A binder for this site on a bacterial four helix bundle protein has a mixed surface to cover. The exposed helices present aliphatic and aromatic groups among lysines, arginines and glutamates, so the problem is to bury nonpolar surface without leaving a charge cut off from both water and a partner.

The target sequence is MSNDQWSAEQNVILAKSYAFAVRMLKLHKHLRMAQQEHIVSKQVVRSGTSFGANVEEAIGAISKADFSAKMSIAYKEARETSYWLRLLHDAEYLEARMFESLHNDCQELCRILFAILRGNGRA

The starting design, an 87-residue minibinder, is SFDFENDDPEDNKLVAKIFALLARKSKEMKKEEGVTFDDLIDALSNKKLYKKYKKKFEKFLKKNGFSDKEIDRAFRTLKKRGLGEDN

Predicted structure:
């Protein structure tokens, strides 16, 4: 992966991670205030606001192995967030329109992270 | 539905960067200030914990390159999103 290619991918995944983290903070408030849900809301905000840290660590990685390890952790956290969103929807704490919007963003992040991991594994 | 139309992109970016930093450096922050990323998550829904931990988070953020202005902006933005509100 060239430095120019990686720099462009870094900007995209970081920007999307930041935007998603903000949505998770807003979701946390909504679940607590509007739905009186206090347990899963902590889990989803924790995973949803923290996986960007592992993306940032991967950008500073010192080797391909270090990069892959950091991106794998970010991917795992994004998938955990997808699980919490699906649980919240299935338990009727998230109505369909709100769930679809949030889950689409989360799934996009999962797809990007998976593609990065698959591409790195091929190199 | 979450007031997304009124978001300032720069405030959002700042808050997201702060959360990423605190999550990444949670162990270092615990050693230096006695608070963790999980304490920040708990403080989002607890006024007493927010008041107790706020200075510690600010001190650590300053050490890690955030200005007083940036920290003030971030905490004002977080407060709009429920930081320090009780359940």
């Amino acid at each position: 992966m060239s430095n120019d290619q990686w720099s462009a991918e870094q900007n995209v995944i970081l920007a999307k991670s930041y935007a998603f983290a903000v949505r998770m903070l807003k979701l946390h408030k909504h679940l607590r205030m509007a739905q009186q849900e206090h347990i899963v809301s902590k889990q989803v905000v924790r995973s949803g606001t923290s996986f960007g840290a592992n993306v940032e660590e991967a950008i500073g990685a010192i080797s391909k192995a270090d990069f892959s390890a950091k991106m794998s952790i970010a991917y795992k956290e994004a998938r955990e967030t997808s699980y919490w969103l699906r649980l919240l929807h299935d338990a009727e704490y998230l109505e369909a329109r709100m769930f679809e919007s949030l889950h689409n963003d989360c799934q996009e992040l999962c797809r990007i992270l998976f593609a990065i991991l698959r591409g790195n594994g091929r190199a | 539905s979450f007031d997304f139309e009124n978001d300032d992109p720069e405030d959002n970016k700042l808050v997201a960067k702060i959360f990423a930093l605190l999550a990444r450096k949670s162990k270092e922050m615990k050693k230096e200030e006695g608070v963790t990323f999980d304490d920040l998550i708990d403080a989002l829904s607890n006024k007493k914990l927010y008041k107790k931990y706020k200075k510690k988070f600010e001190k650590f953020l300053k050490k890690n390159g955030f200005s007083d202005k940036e920290i003030d902006r971030a905490f004002r933005t977080l407060k709009k999103r429920g930081l320090g509100e009780d359940n």

All structures and binding outcomes here are computed predictions, with no measured affinity behind them. Each step makes three replacements together in the running best, so any explanation that singles one out is an inference.

Step 1 makes F37D, S45Q and D86Y. In the binder's second helix, Phe37 rests on target Arg46 and Ser50, and Ser45 lies against target Arg32, with which the binder's loop residue Asp86 makes a backbone hydrogen bond. The set is predicted to diminish binding greatly. No reliable complex emerges, perhaps because a small carboxylate cannot supply the packing of an aromatic ring.

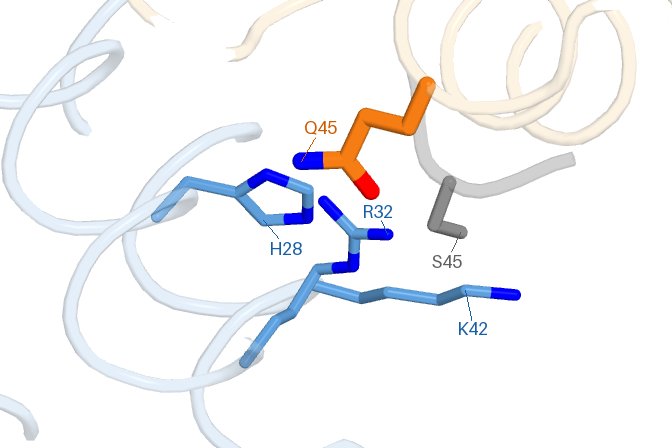
S45Q is laid onto the earlier pose near target His28, Arg32 and Lys42, with the old side chain gray, the new one orange and target residues blue. Only one of the repeated predictions is pictured each time, with dashes for its possible hydrogen bonds; the description keeps to bonds found in a majority of the models.

Step 2 tries F2E, F37Q and L44R. Binder Phe2, in the N-terminal loop, touches target Lys26, His30 and Met98. Binder Phe37 covers target Arg46 and Ser50, while binder Leu44 meets target Leu25, His28 and Val45. The result is a large predicted loss. The binder cannot be placed with confidence, plausibly because all three hydrophobic side chains have become polar.

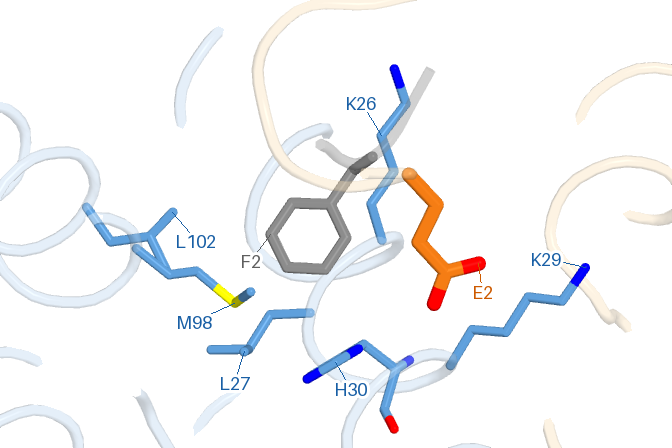
F2E is overlaid on the earlier pose beside target Lys26, His30 and Met98.

Step 3 introduces N6P, A20F and A23H. Binder Asn6 has no lasting contact, and in the first helix Ala20 and Ala23 sit against target Ala53 and Ser50, respectively. This combination is computed to be favorable and becomes the running best. Phe20 now spreads over target Ser17, Tyr18, Ala21, Gly52 and Ala53. His23 hydrogen bonds to target Ser50 and touches Ala53, while Pro6 only grazes target Lys26. The small target residues probably leave room for rings that fill what the alanines left empty, although binder Phe37 loses most of its packing.

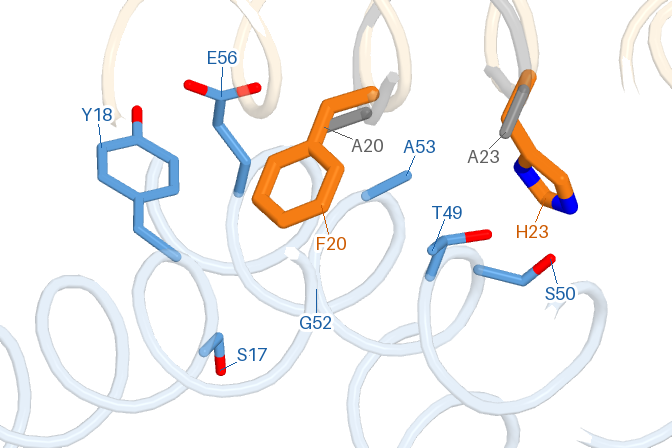
A20F and A23H are shown with target Ser17, Tyr18, Ser50, Gly52 and Ala53.

Step 4 makes F20N, L44K and S45R. Binder Phe20 occupies the patch just described, Leu44 leans on target His28 and Val45, and both Leu44 and Ser45 engage target Arg32. Predicted binding is sharply diminished, and no dependable pose remains. Asparagine likely underfills the patch, and the added positive charges may be repelled by target Arg32.

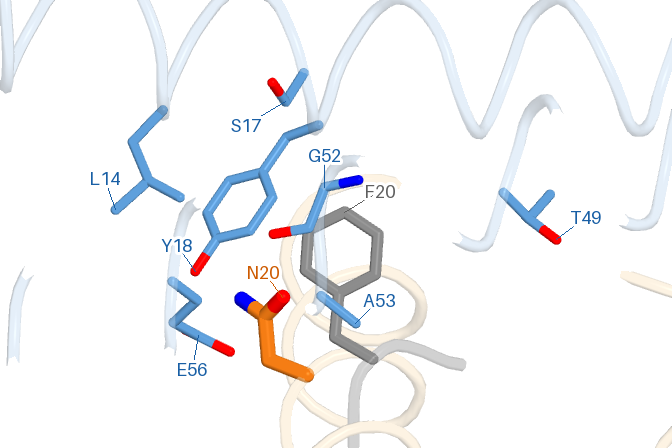
F20N is laid onto the earlier pose among target Tyr18, Thr49, Gly52 and Ala53.

Step 5 combines D3Q, F37N and N87S. Binder Asp3 forms a salt bridge with target Arg23, Phe37 brushes target Arg46, Thr49 and Ser50, and the terminal Asn87 hydrogen bonds to target Arg32 and His38. A predicted loss follows. Gln3 and Ser87 only skim their former partners, and Asn37 has no stable contact. Giving up polar links at both ends of the binder may be the cost.

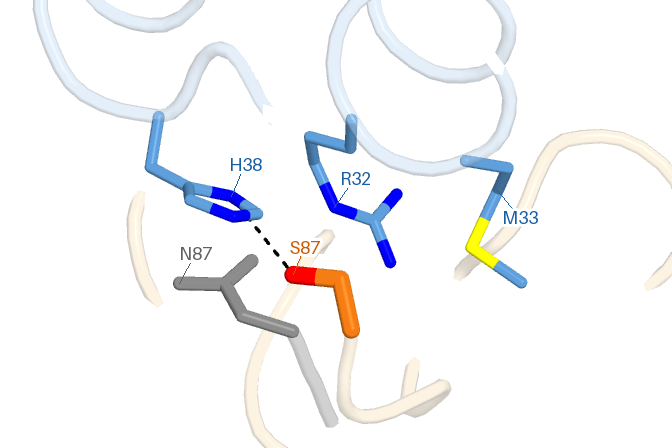
N87S appears with target Arg32, Met33 and His38.

Step 6 tests F2A, D7N and F19M. Binder Phe2 at this point lies on target Arg97, Met98 and Ser101, Asp7 pairs with target Lys26, and Phe19 in the first helix covers target Leu25 and Thr49. The replacements are computed to be strongly unfavorable. There is no trustworthy pose to inspect, but losing two rings and a complementary charge is a reasonable explanation.

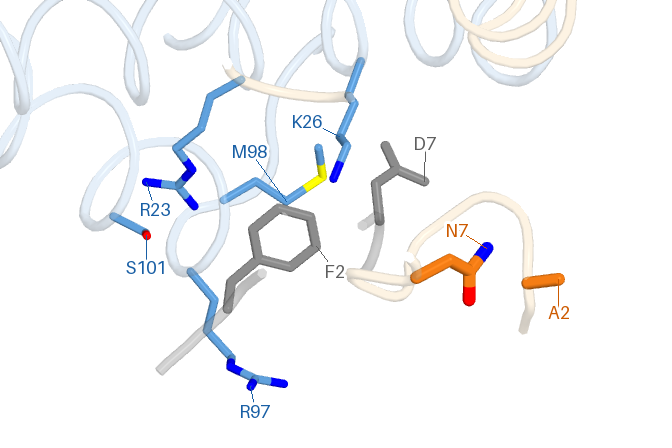
F2A and D7N are overlaid on the earlier pose near target Arg23, Lys26, Met98 and Ser101.

Step 7 makes E33F, E58K and R81N. Neither binder glutamate holds a target contact, whereas Arg81, in the fourth helix, presses on target Leu25 and Lys26, close to the lysine's like charge. The set is predicted to boost binding and is carried forward. Asn81 hydrogen bonds to target Lys26, while Phe33 and Lys58 remain without steady partners. The pose shifts, bringing binder Val15 onto target Val22. Relief of repulsion is a likely contributor, as may be the different fit.

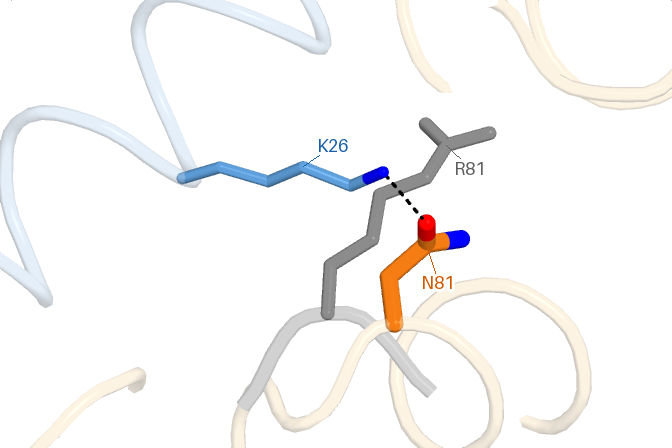
R81N is shown beside target Lys26, with the old binder laid onto the new pose.

Step 8 introduces R24F, L44F and L83N. Binder Arg24 forms a salt bridge with target Glu56 and lies against Glu57. Binder Leu44 now only grazes target Leu25 and Lys29, which Leu83 covers from the binder's C-terminal loop. The predicted loss is large, and the complex cannot be modelled reliably. Removing an ion pair along with nonpolar cover for target Leu25 could account for it.

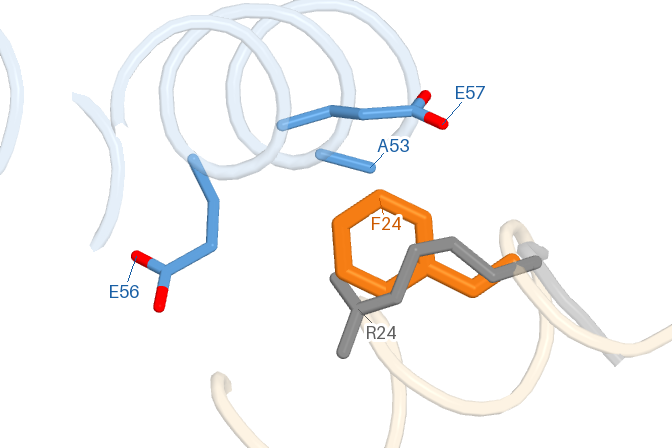
R24F is drawn with target Ala53, Glu56 and Glu57.

Step 9 tries V15L, D42N and L44F. Binder Val15 touches target Val22, Asp42 in the second helix pairs with target Arg32, and Leu44 lightly meets target Leu25 and Lys29. This is computed to be unfavorable. Leu15 keeps the same partner and Phe44 stays marginal, while Asn42 lies against target Arg32 without a salt bridge. The missing charge seems the likeliest cause, even though binder Asp38 gains an ion pair with target Lys42.

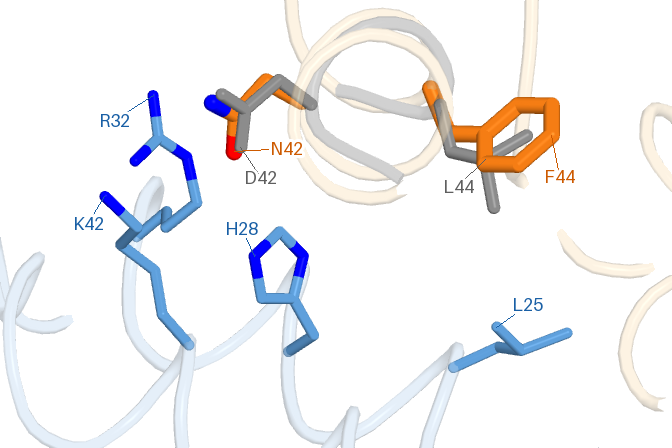
D42N and L44F appear with target Leu25, His28, Arg32 and Lys42.

Step 10 combines I18A, L83F and E85Q. Binder Ile18 and Glu85 lack persistent contacts, and Leu83 rests on target Leu25 and Lys29. A predicted gain makes this the running best. Phe83 spans target Leu25, Lys26 and Lys29, while Ala18 and Gln85 find no partners. Elsewhere, binder Asp3 pairs with target Arg23 and binder Phe4 settles on target Val22. The broader ring at position 83 probably suits a surface built from a leucine and the hydrocarbon stems of lysines.

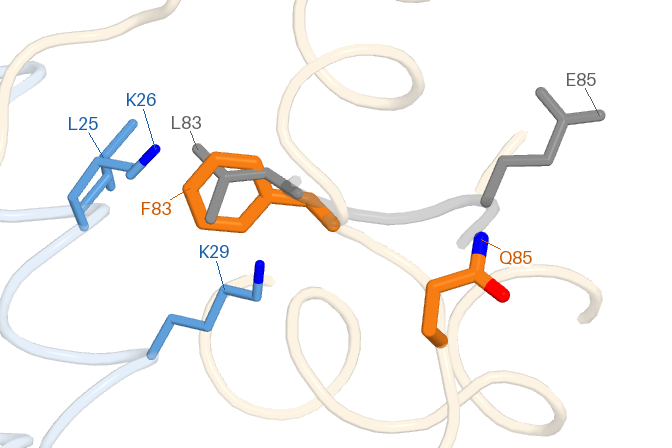
L83F and E85Q are shown with target Leu25, Lys26 and Lys29.

Step 11 makes N12D, D42F and F83Y. Binder Asn12 touches target Val22, Asp42 bridges target Arg32 and Lys42, and Phe83 covers target Leu25, Lys26 and Lys29. These are predicted to diminish binding severely. In a shifted pose, Asp12 pairs with target Lys26 and Tyr83 hydrogen bonds to the backbone of target Leu25, but Phe42 merely lies against target Lys42. The new polar links apparently cannot repay the salt bridges lost at binder position 42 and the packing shed by binder Phe2.

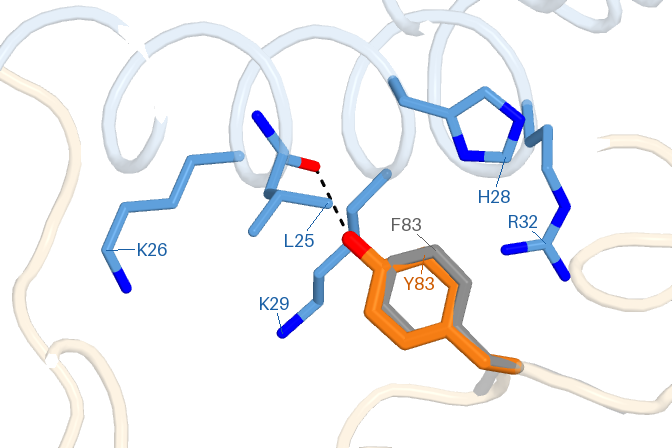
F83Y is shown near target Leu25, His28 and Lys29, with the old binder laid onto the new pose.

Step 12 tests F4M, K17Y and D42S. Binder Phe4 sits on target Val22 and Lys26, Lys17 lies along target Tyr18 while pairing with Glu56, and Asp42 bridges target Arg32 and Lys42. The outcome is a large predicted loss, with no credible pose. Removing salt bridges from two binder helices at once may be responsible.

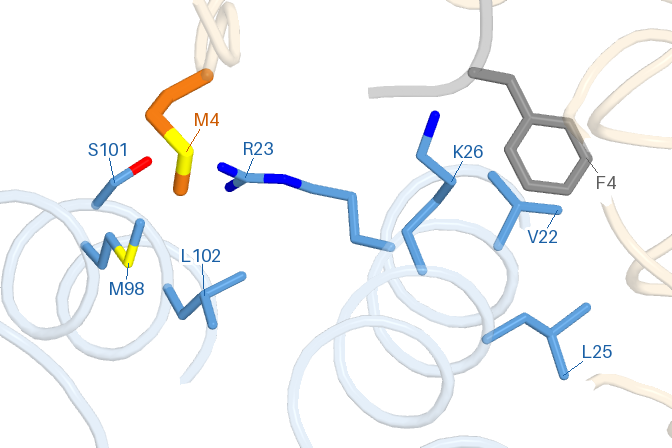
F4M is overlaid on the earlier pose near target Val22, Arg23 and Lys26.

Step 13 introduces K13R, F20L and L44M. Binder Lys13 touches target Tyr18, Phe20 reaches from that tyrosine across to target Gly52 and Ala53, and Leu44 scarcely meets target Leu25. The set is computed to be highly unfavorable. No placement is reliable, so contacts cannot settle why. Since the other two replacements are chemically mild, suspicion falls on leucine as a poor substitute for the flat ring.

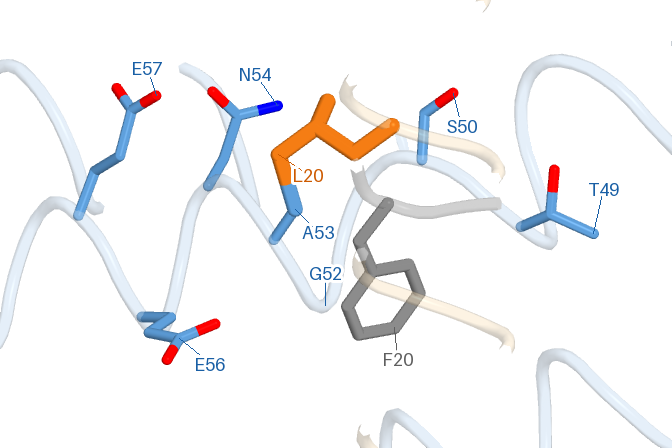
F20L is drawn with target Thr49, Gly52, Ala53 and Glu56.

Step 14 tries F4W, F19L and F83Y. Binder Phe4 contacts target Val22 and Lys26, Phe19 meets target Leu25, and Phe83 covers target Leu25, Lys26 and Lys29. Predicted binding is diminished. Trp4 reaches target Lys26, Leu27 and Leu102, Leu19 keeps its partner, and Tyr83 hydrogen bonds to the target backbone at Leu25 and Lys26. Binder Phe2 loses its hold on target Arg23, Lys26 and Leu27, suggesting that the bulky tryptophan competes for the same surface.

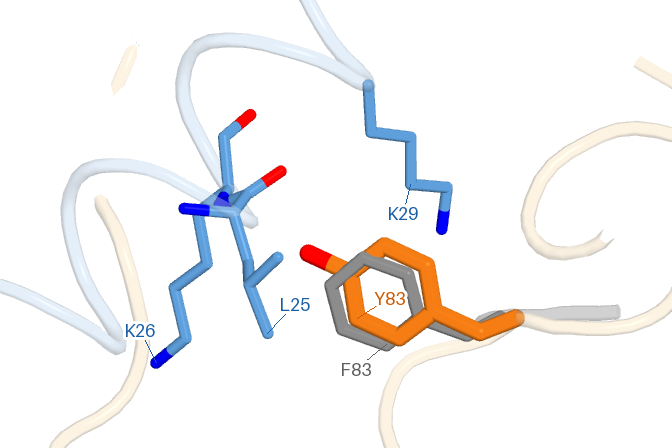
F83Y appears with target Leu25, Lys26 and Lys29.

Step 15 combines K17F, F37M and D42N. Binder Lys17 engages target Tyr18 and Glu56, Phe37 rests on target Arg46, and Asp42 pairs with target Arg32 and Lys42. A large predicted loss results. Phe17 only brushes the lysine's old partners, Met37 has no lasting contact, and Asn42 retains just a hydrogen bond to target Lys42. Lost charge pairing is again a plausible reason.

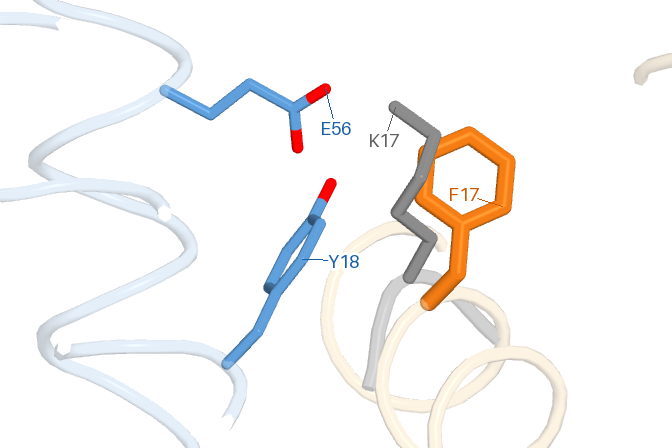
K17F is shown with target Tyr18 and Glu56.

Step 16 makes F2D, H23A and S45T. Binder Phe2 nestles among target Arg23, Lys26, Leu27, His30, Met98 and Leu102. Binder His23 hydrogen bonds to target Thr49 and the Ser50 backbone, while binder Ser45 hydrogen bonds to target Arg32 and touches Met33. The replacements are computed to be unfavorable. Asp2 finds polar partners in target Arg23 and Ser101, and Thr45 preserves the serine's contacts, but Ala23 hardly reaches the target. Loss of the two rings probably outweighs the new salt bridge.

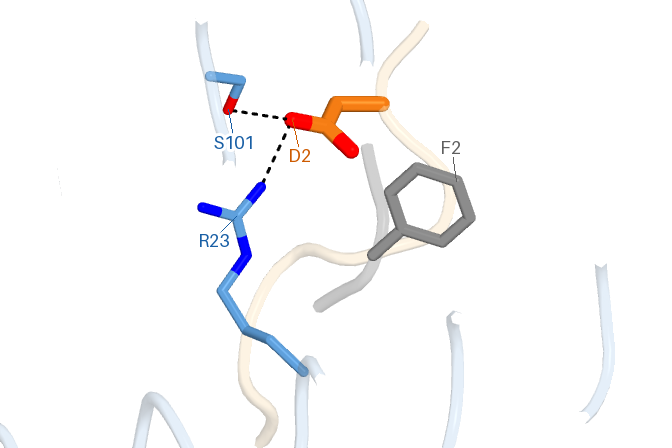
F2D is shown with target Arg23 and Ser101, with the old binder laid onto the new pose.

The best design overall is that of step 10, a large predicted gain over the start. It carries N6P, I18A, A20F, A23H, E33F, E58K, R81N, L83F and E85Q.

Its sequence is SFDFEPDDPEDNKLVAKAFFLLHRKSKEMKKEFGVTFDDLIDALSNKKLYKKYKKKFKKFLKKNGFSDKEIDRAFRTLKKNGFGQDN

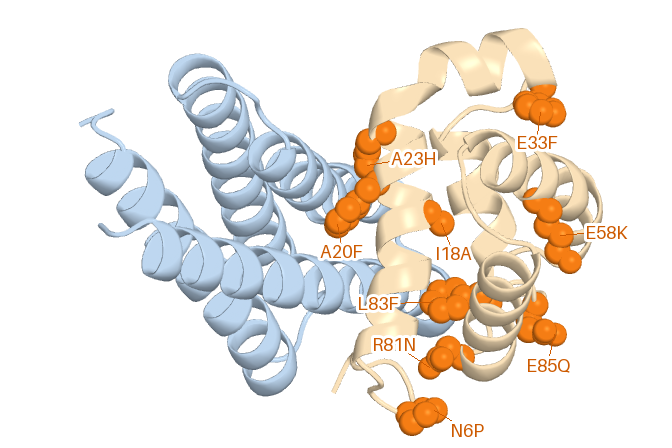
The whole final complex is shown with the target pale blue, the binder pale orange and the side chains that differ from the start as orange spheres.

The predictions favor a binder that lays rings on this target's nonpolar patches. Binder Phe20 covers the small residues around target Ala21, Gly52 and Ala53, and binder His23 adds packing and hydrogen bonds at target Thr49 and Ser50. From the binder's loops, Phe2 reaches target Leu27, Met98 and Leu102, Phe4 covers target Val22, and Phe83 shares target Leu25 with the helical Phe19. Around these rings, the favored charges are complementary: binder Lys17 and Arg24 face target Glu56, while binder Asp3, Asp38 and Asp42 face target Arg23, Arg46 and the Arg32 and Lys42 pair, respectively. A neutral residue appears preferable at binder position 81, near target Lys26.

The predictions argue against shrinking those rings, neutralizing binder Lys17 or Asp42, or adding positive charge beside the target's basic residues. Tyrosine at binder position 83 adds hydrogen bonds but appears only in predicted losses. Every set that replaces binder Phe37 or Leu44 also loses, though their modest final contacts do not explain this and accompanying replacements may be responsible. On balance, the computed preference is for well-fitted aromatic side chains bordered by intact salt bridges.